Researcher: The target is thioredoxin-2 from Drosophila yakuba: MVYQIKDKADLNGQLTKASGKLVVLDFFATWCGPCKMISPKLAELSTQYADTVVVLKVDVDECEDIAMEYNISSMPTFVFLKNGVKVEEFAGANAQRLEDVIKANI

The starting binder is a nanobody: EVQLVESGGGLVQPGGSLTLSCAASGFTFPITDAAWYRQAPGKKRELVAGIDNRDDTVYMDSVKGRFTISRDNAKNSVYLQMNSLRAEDTAVYYCAALSGGVEITLYWGQGTLVTVSS

The two are predicted to dock like this:
Amino acid sequence: MVYQIKDKADLNGQLTKASGKLVVLDFFATWCGPCKMISPKLAELSTQYADTVVVLKVDVDECEDIAMEYNISSMPTFVFLKNGVKVEEFAGANAQRLEDVIKANI
Amino acid sequence: EVQLVESGGGLVQPGGSLTLSCAASGFTFPITDAAWYRQAPGKKRELVAGIDNRDDTVYMDSVKGRFTISRDNAKNSVYLQMNSLRAEDTAVYYCAALSGGVEITLYWGQGTLVTVSS
């Protein structure tokens, strides 16, 4: 299931709740076509790996402080966290890479 | 060198109209997705309108029906038609765009001032 983060406190709560799972942060904007294109695949992966993966979406316009903290300069950007520590990051709507990174870190 | 240059800002009376332009130059790949943002003094920058690579559009609620985003791919340009302008539309307007083949990067213009005043 894909959850959209409301603010920094919400992100911190979701990260704590996801302890032991791989967290995928999907940084997007509502006008970003590549972000929309990859969204169905991300939802599919979220369901397929629900026991081991949590997907959190971050709107860079609504959560500007979070986007600044993660130095987002491209969209979509995917940040992968495990127990609060970044294990991988990449930009672009590359569905195969998204799945490969998930598989490598669960 | 890669740049986005906004133009078309100025002083206009309430109820008036302006067309903002954002011209992209120096890009190896044409811009594919674009947006207009605005920032009024003492306020956070906010998304005004966006257009994606399939020409689907989004608008903030307060400008819906008054503003229209469009683009001309042949000129690598994006436009914001602003009608029925109000004092609260006063802000610096910024163009943002995505461009790139394999690596898609976000670019920003330097802004153009719109002042709506009697």

How does it sit?

Modeller: All structures and binding outcomes here are computed, not measured. Numbering is sequential along each chain, with no antibody scheme. The binder surrounds the target's loop residue W31 with D33 and A35 of CDR1, framework Y37 and L47, and A96, L98 and L106 of CDR3. Y37 hydrogen-bonds to target W31 and D61, and the CDR3 backbone to target S73 and S74. Binder R45 and D52 form salt bridges with the target's helical residues E64 and K36, respectively.

Researcher: Take V102->E with T105->K in CDR3. V102 has no stable contact, and T105 grazes target S73 and S74. Does this design bind less well than the start?

Modeller: No, it is predicted to bind better and becomes the baseline for further mutations. Neither new side chain adds a contact, though binder L106 now rests against target M75. The contacts do not reveal which mutation helps.

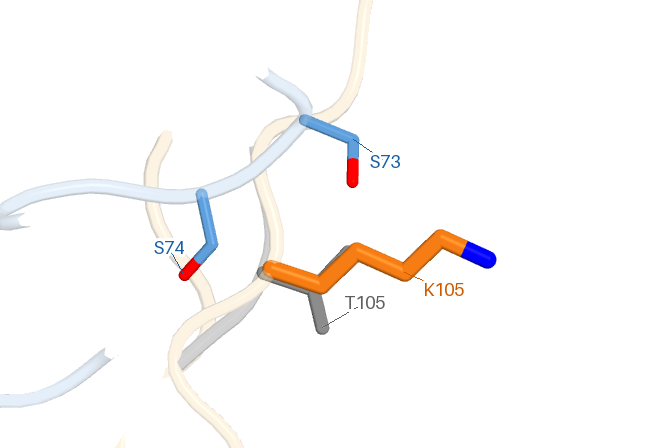
T105->K beside target S73 and S74, with the old side chain gray, the new one orange and target residues blue. These views use one predicted model apiece and draw its polar contacts as dashes; the text counts only contacts that most of the models share.

Researcher: In CDR3, L98 lies against target W31 and C32, and I104 has a backbone hydrogen bond to target S74. Tell me whether L98->W with I104->F gains or loses affinity.

Modeller: It loses a great deal of predicted affinity. W98 keeps the same partners and F104 reaches target M75, G92 and A93, but binder L106 leaves M75. Two large rings may crowd the loop despite the added contacts.

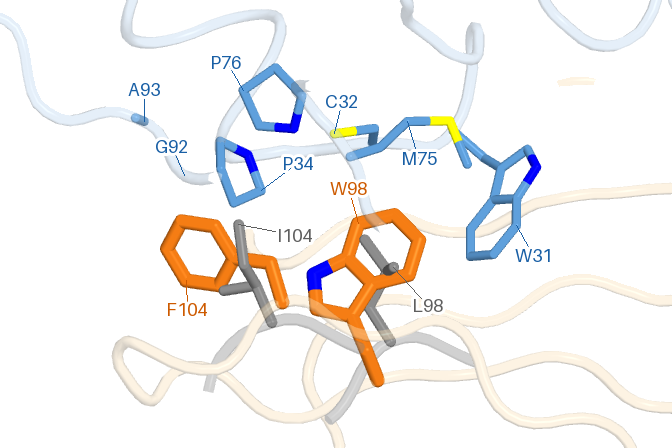
L98->W and I104->F among target W31, C32, M75, G92 and A93.

Researcher: Binder D33 touches target W31 and hydrogen-bonds to the backbone of target G33, while G50 in CDR2 just brushes W31. What's the effect of D33->E with G50->L?

Modeller: Negative, and strongly so in the prediction. No reliable binding pose emerges, so there are no contacts to interpret. Either longer side chain might be hard to fit beside target W31.

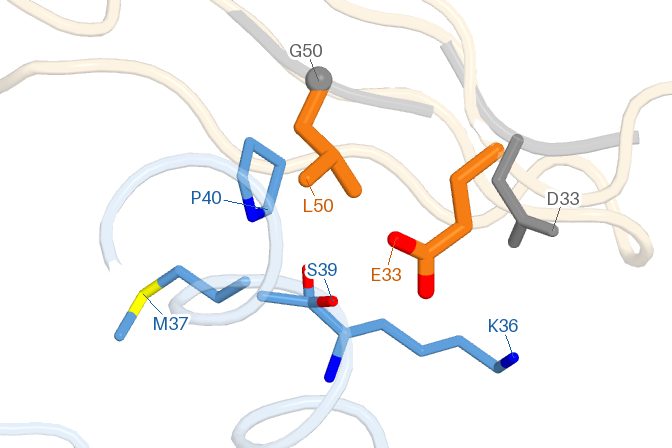
D33->E and G50->L, with the old binder overlaid on the new pose, near target K36, M37, S39 and P40.

Researcher: Binder K105 skims target S73 and S74. My colleague thinks reverting it, K105->T, weakens binding. Is that true?

Modeller: No, predicted binding is comparable, and the baseline keeps K105. Threonine grazes S74, and binder L106 loses its backbone hydrogen bond with S73. Lysine seems dispensable while E102 is present.

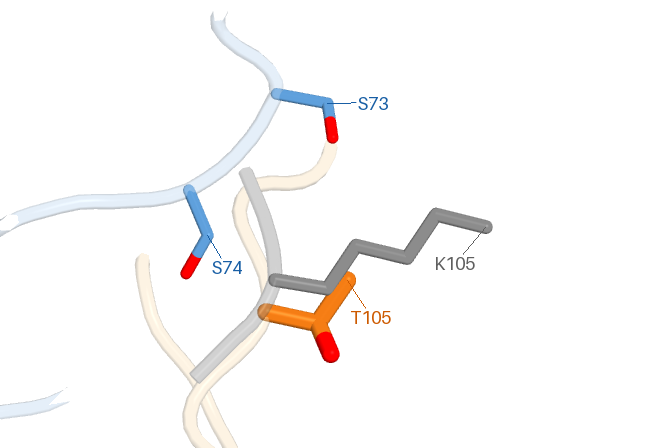
K105->T beside target S73 and S74.

Researcher: Should I expect D33->F with I104->L to boost binding? The aspartate contacts target W31 and G33, and the isoleucine has its backbone bond to target S74.

Modeller: No, expect a steep decline. The binder cannot be placed with confidence. Phenylalanine cannot supply the aspartate's side-chain hydrogen bond, a plausible cause, but this design does not separate the mutations.

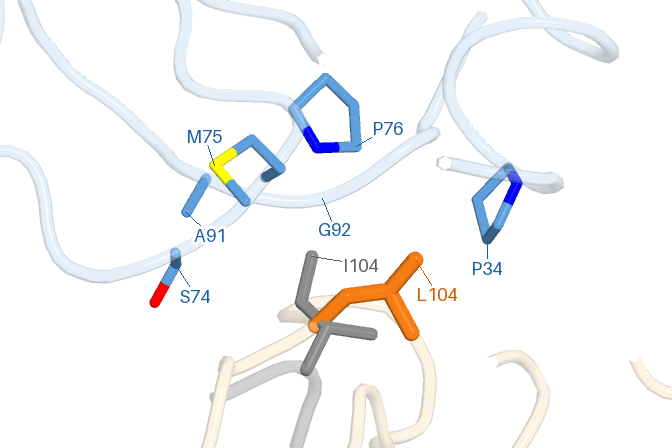
I104->L near target P34, S74, M75 and P76.

Researcher: Binder A34 in CDR1 lightly touches target W31, and A96 sits against it. Does A34->F with A96->V bind less well than the baseline?

Modeller: No, it is modelled to bind about as well, and neither mutation is kept. Both positions meet W31 as before. Binder K44, V58 and L106 gain contacts with target E64, W31 and S74, respectively, while L106 loses its bond to target S73. These shifts may cancel.

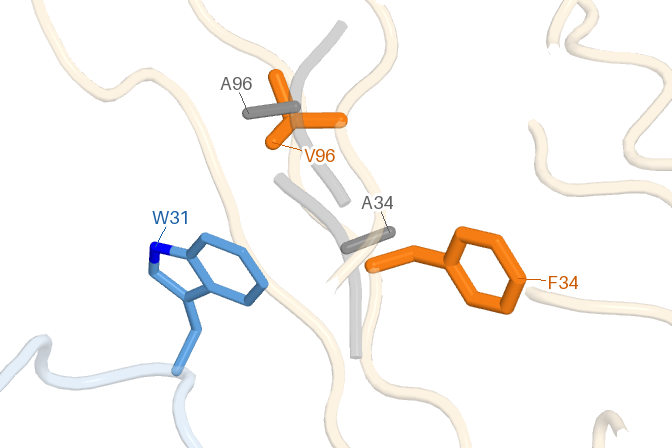
A34->F and A96->V around target W31.

Researcher: Tell me whether G50->Y alone, at the glycine that brushes target W31, gains or loses affinity.

Modeller: Predicted affinity falls sharply, with no dependable pose. Both designs that enlarge position 50 fare this way, suggesting that glycine's lack of a side chain leaves room the interface needs.

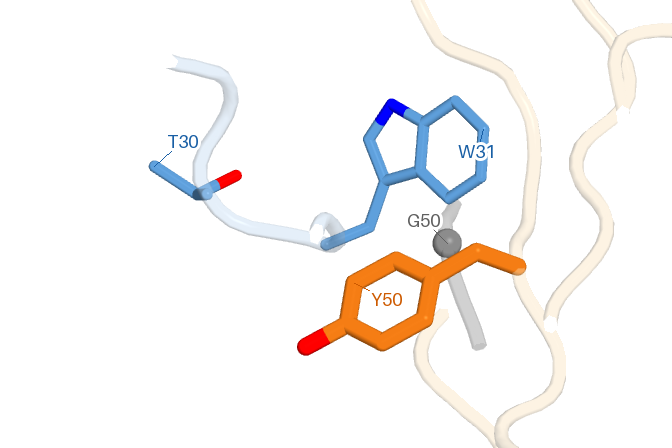
G50->Y beside target T30 and W31.

Researcher: Binder A35 rests against target W31, and I104 bonds to target S74. What's the effect of A35->V with I104->V?

Modeller: Negative, as predicted against the baseline. V35 still meets W31, V104 pairs backbones with target M75, and contacts appear elsewhere. However, binder Y37 and L47 both lose hold of W31. Branching at 35 might displace that ring, though either mutation could be responsible.

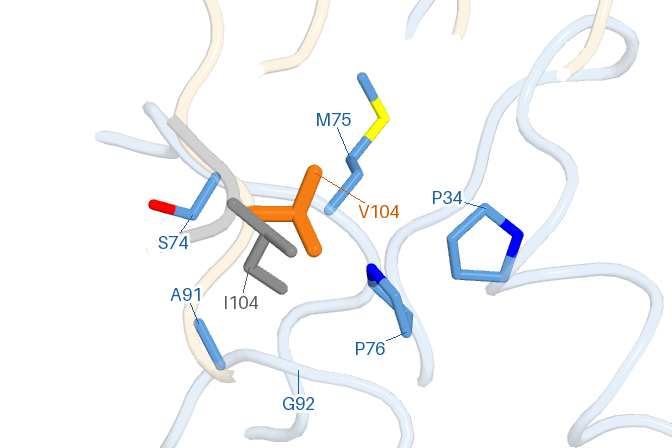
I104->V near target P34, S74, M75 and P76.

Researcher: My colleague suspects that K105->Y weakens binding, although the lysine only skims target S73 and S74. What is your opinion?

Modeller: The prediction agrees with your colleague. Tyrosine skims the same two serines, so the contacts do not explain the loss.

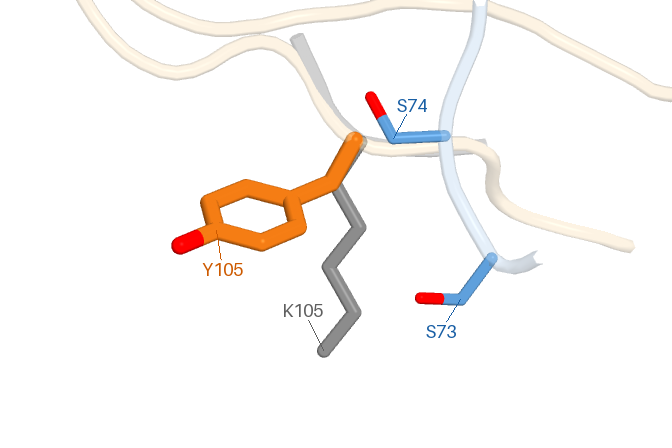
K105->Y beside target S73 and S74.

Researcher: Binder L106 lies against target W31 and M75 and pairs backbones with S73. Should I expect a boost from L106->H?

Modeller: No, expect a decline. Histidine retains those contacts and also presses against S73, but binder Y37 loses its packing against W31. A polar ring probably suits this greasy spot between tryptophan and methionine less well than leucine.

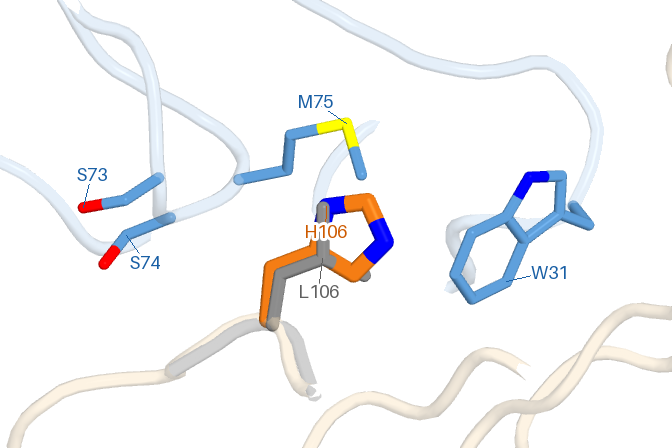
L106->H among target W31, S73, S74 and M75.

Researcher: A35->F with K105->Q changes the alanine against target W31 and the lysine near target S73 and S74. Does it bind less well than the baseline?

Modeller: Yes, far less well by prediction, and its pose is uncertain. Alongside the valine design, this suggests little room at 35, although neither design changes that position alone.

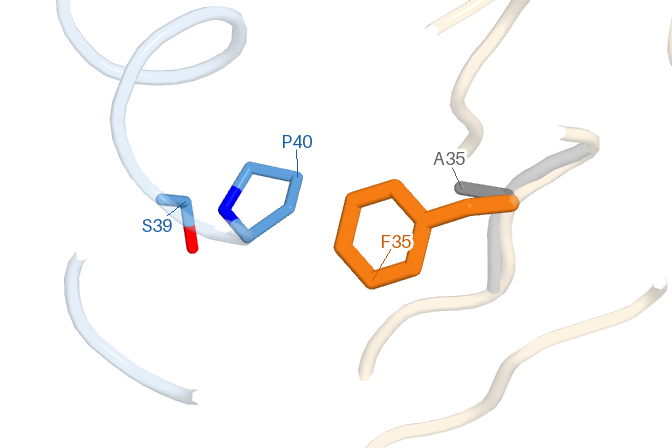
A35->F, with the old binder overlaid on the new pose, near target S39 and P40.

Researcher: In CDR2, D56 grazes target K36 and T57 has no lasting contact. Does D56->I with T57->L gain or lose affinity?

Modeller: It gains slightly in predicted affinity, and both mutations join the baseline. Neither makes a new contact. Over in CDR3, L98 now reaches target M75, and I104 trades its bond to target S74 for backbone pairing with M75. The benefit may therefore be indirect.

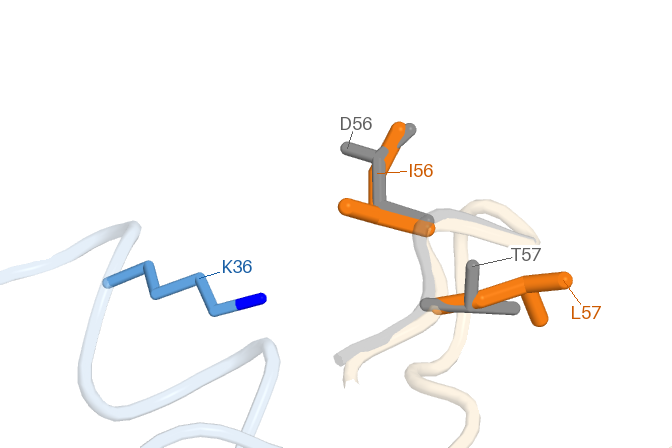
D56->I and T57->L near target K36.

Researcher: Binder I104 now touches target P34 as well as pairing with M75. What's the effect of I104->L alone?

Modeller: Positive: predicted binding improves, and L104 enters the baseline. Leucine keeps both interactions and also nestles against M75. It is the same size as isoleucine but branches farther from the backbone, which seems to fit this hydrophobic patch better. That points to D33->F in the earlier pair's decline, although the baseline has since changed.

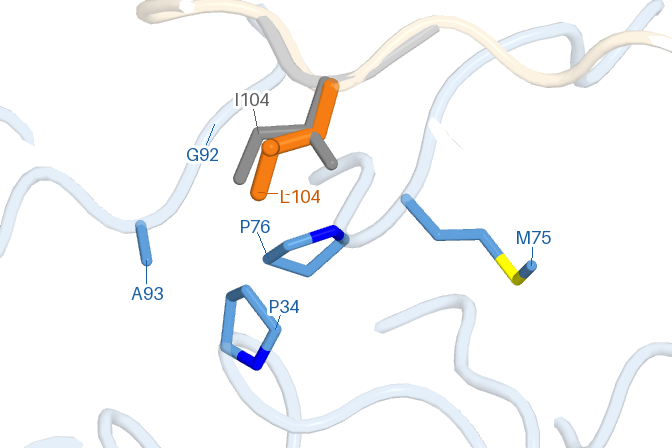
I104->L among target P34, M75, P76, G92 and A93.

Researcher: Binder I56 just brushes target K36. Is it true, as my colleague thinks, that I56->E binds more poorly?

Modeller: No, computed binding is comparable, and I56 stays. Glutamate forms a salt bridge with K36, but the one between binder R45 and target E64 disappears, perhaps offsetting it.

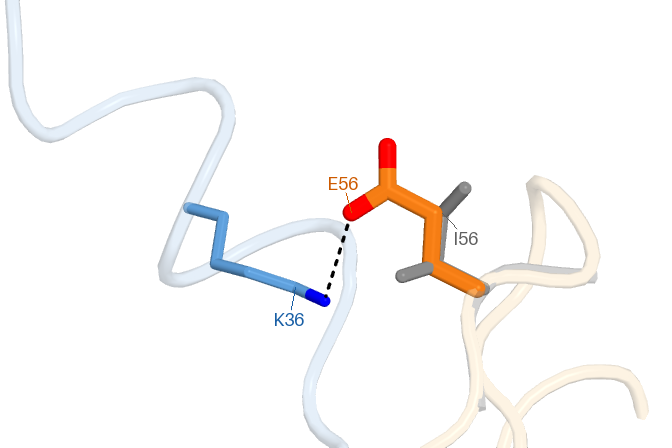
I56->E beside target K36.

Researcher: Binder E102 lightly touches target G92. Should I expect the reversion E102->V to boost binding?

Modeller: No, expect no real change, so E102 remains. Valine has no stable contact, while binder R54 picks up target M37. Neither E102 nor K105 appears essential when reverted singly, leaving their joint benefit unexplained.

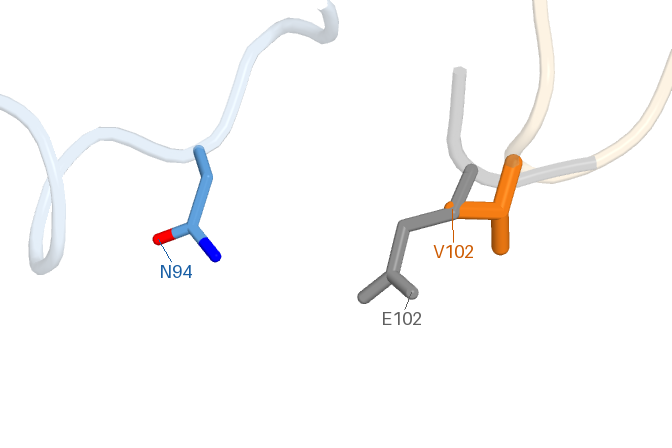
E102->V near target N94.

Researcher: N53 in CDR2 skims target G33, P34 and M37. Does N53->D bind less well than the baseline?

Modeller: No, about as well in the prediction, and it is not adopted. Aspartate skims the same residues, probably too loosely for its charge to matter.

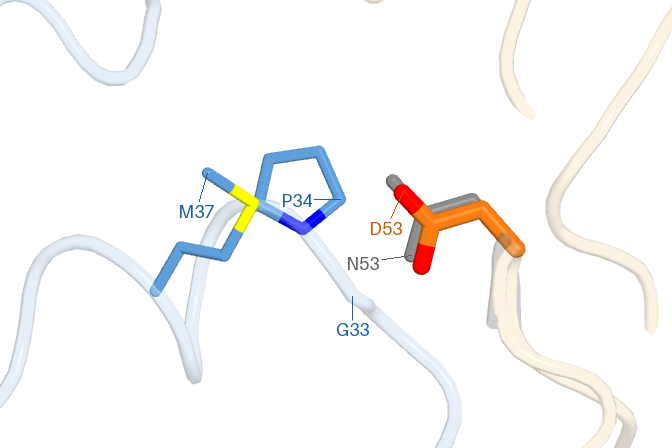
N53->D near target G33, P34 and M37.

Researcher: Pair N53->G at that same spot with I51->F, where isoleucine grazes target W31. Tell me whether affinity rises or falls.

Modeller: Neither; predicted affinity is about unchanged, and the baseline stands. F51 still grazes W31, and G53 has no lasting contact. Both side chains appear peripheral to the interface.

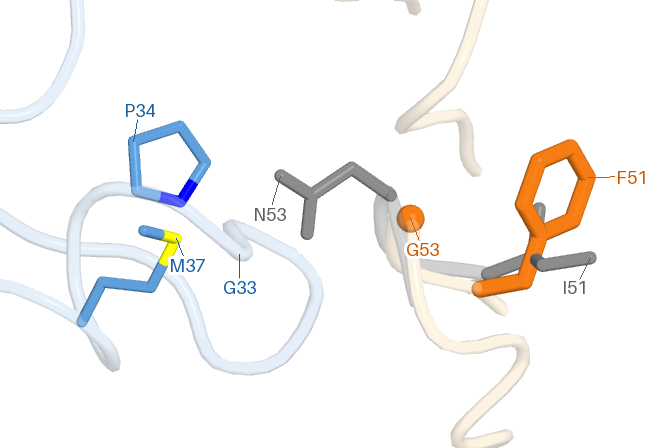
I51->F and N53->G with target G33, P34 and M37.

Researcher: R54 in CDR2 has no stable contact, while L98 lies against target W31, C32 and M75. What does R54->K with L98->M do?

Modeller: Negative is the prediction. M98 keeps those partners, K54 stays uninvolved, and binder K44 gains a hydrogen bond to the backbone of target E62. The contacts offer no explanation. Flexible methionine may fit less snugly than leucine, but its effect is not isolated.

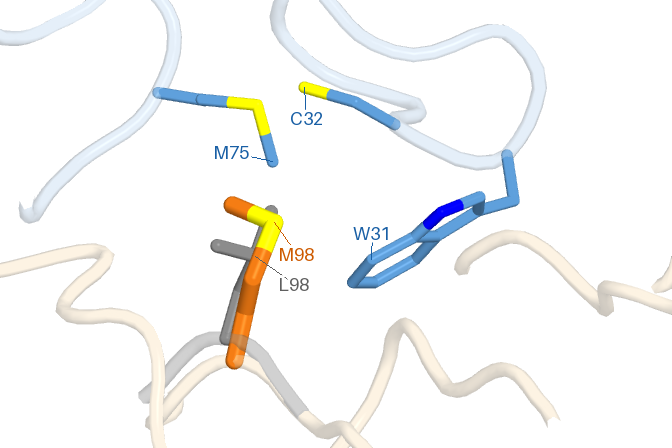
L98->M against target W31, C32 and M75.

Researcher: D52 in CDR2 touches target G33 and forms the salt bridge with K36, and A96 meets target W31. My colleague expects D52->Y with A96->V to bind more poorly. Do you agree?

Modeller: Yes, predicted binding is weaker. Y52 lies against target W31, G33 and K36 without the salt bridge, and V96 still meets W31. Binder L98 leaves target W31, C32 and M75 for P34. Since A96->V is tolerated in another pair, tyrosine is the likelier cause.

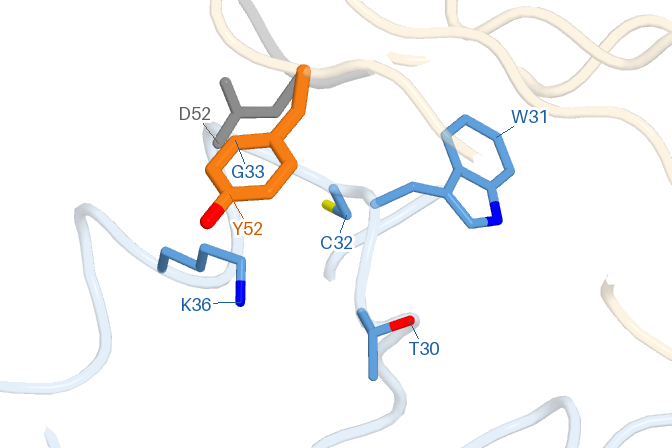
D52->Y among target T30, W31, C32, G33 and K36.

Researcher: Which design comes out best overall?

Modeller: The one carrying D56->I, T57->L, V102->E, I104->L and T105->K. It has a confidently modelled interface and is predicted to bind far better than the start: EVQLVESGGGLVQPGGSLTLSCAASGFTFPITDAAWYRQAPGKKRELVAGIDNRDILVYMDSVKGRFTISRDNAKNSVYLQMNSLRAEDTAVYYCAALSGGEELKLYWGQGTLVTVSS

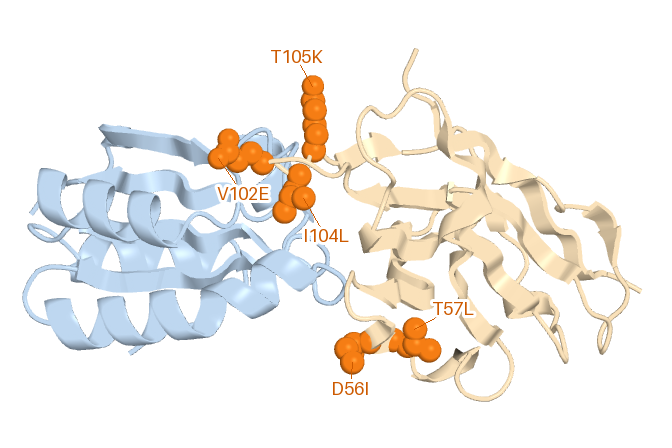
The final complex, with the target pale blue, the binder pale orange and side chains that differ from the start as orange spheres.

Researcher: What does this target want from a binder?

Modeller: The predictions favor a close-fitting pocket for target W31. On the binder, that means small A35 and G50, alanine or possibly valine at 96, hydrophobic L47, and Y37 hydrogen-bonding to target W31 and D61. They also favor leucines at 98, 104 and 106, together covering target W31, C32, P34 and M75, while backbone hydrogen bonds tie CDR3 to target S73 through M75.

The favored design keeps short, acidic D33 and D52 for target G33 and K36, and basic R45 for target E64. Y37, R45 and L47 are never varied, so their importance rests on contacts alone. Binder positions 51, 53, 56 and 102 look more permissive.

The predictions argue against bulk at 50, histidine at 106 and tyrosine at 105. Less certainly, because the evidence comes from paired mutations, they also discourage enlarging 33 or 35, giving up the charge at 52, and putting aromatic rings at 98 and 104 together.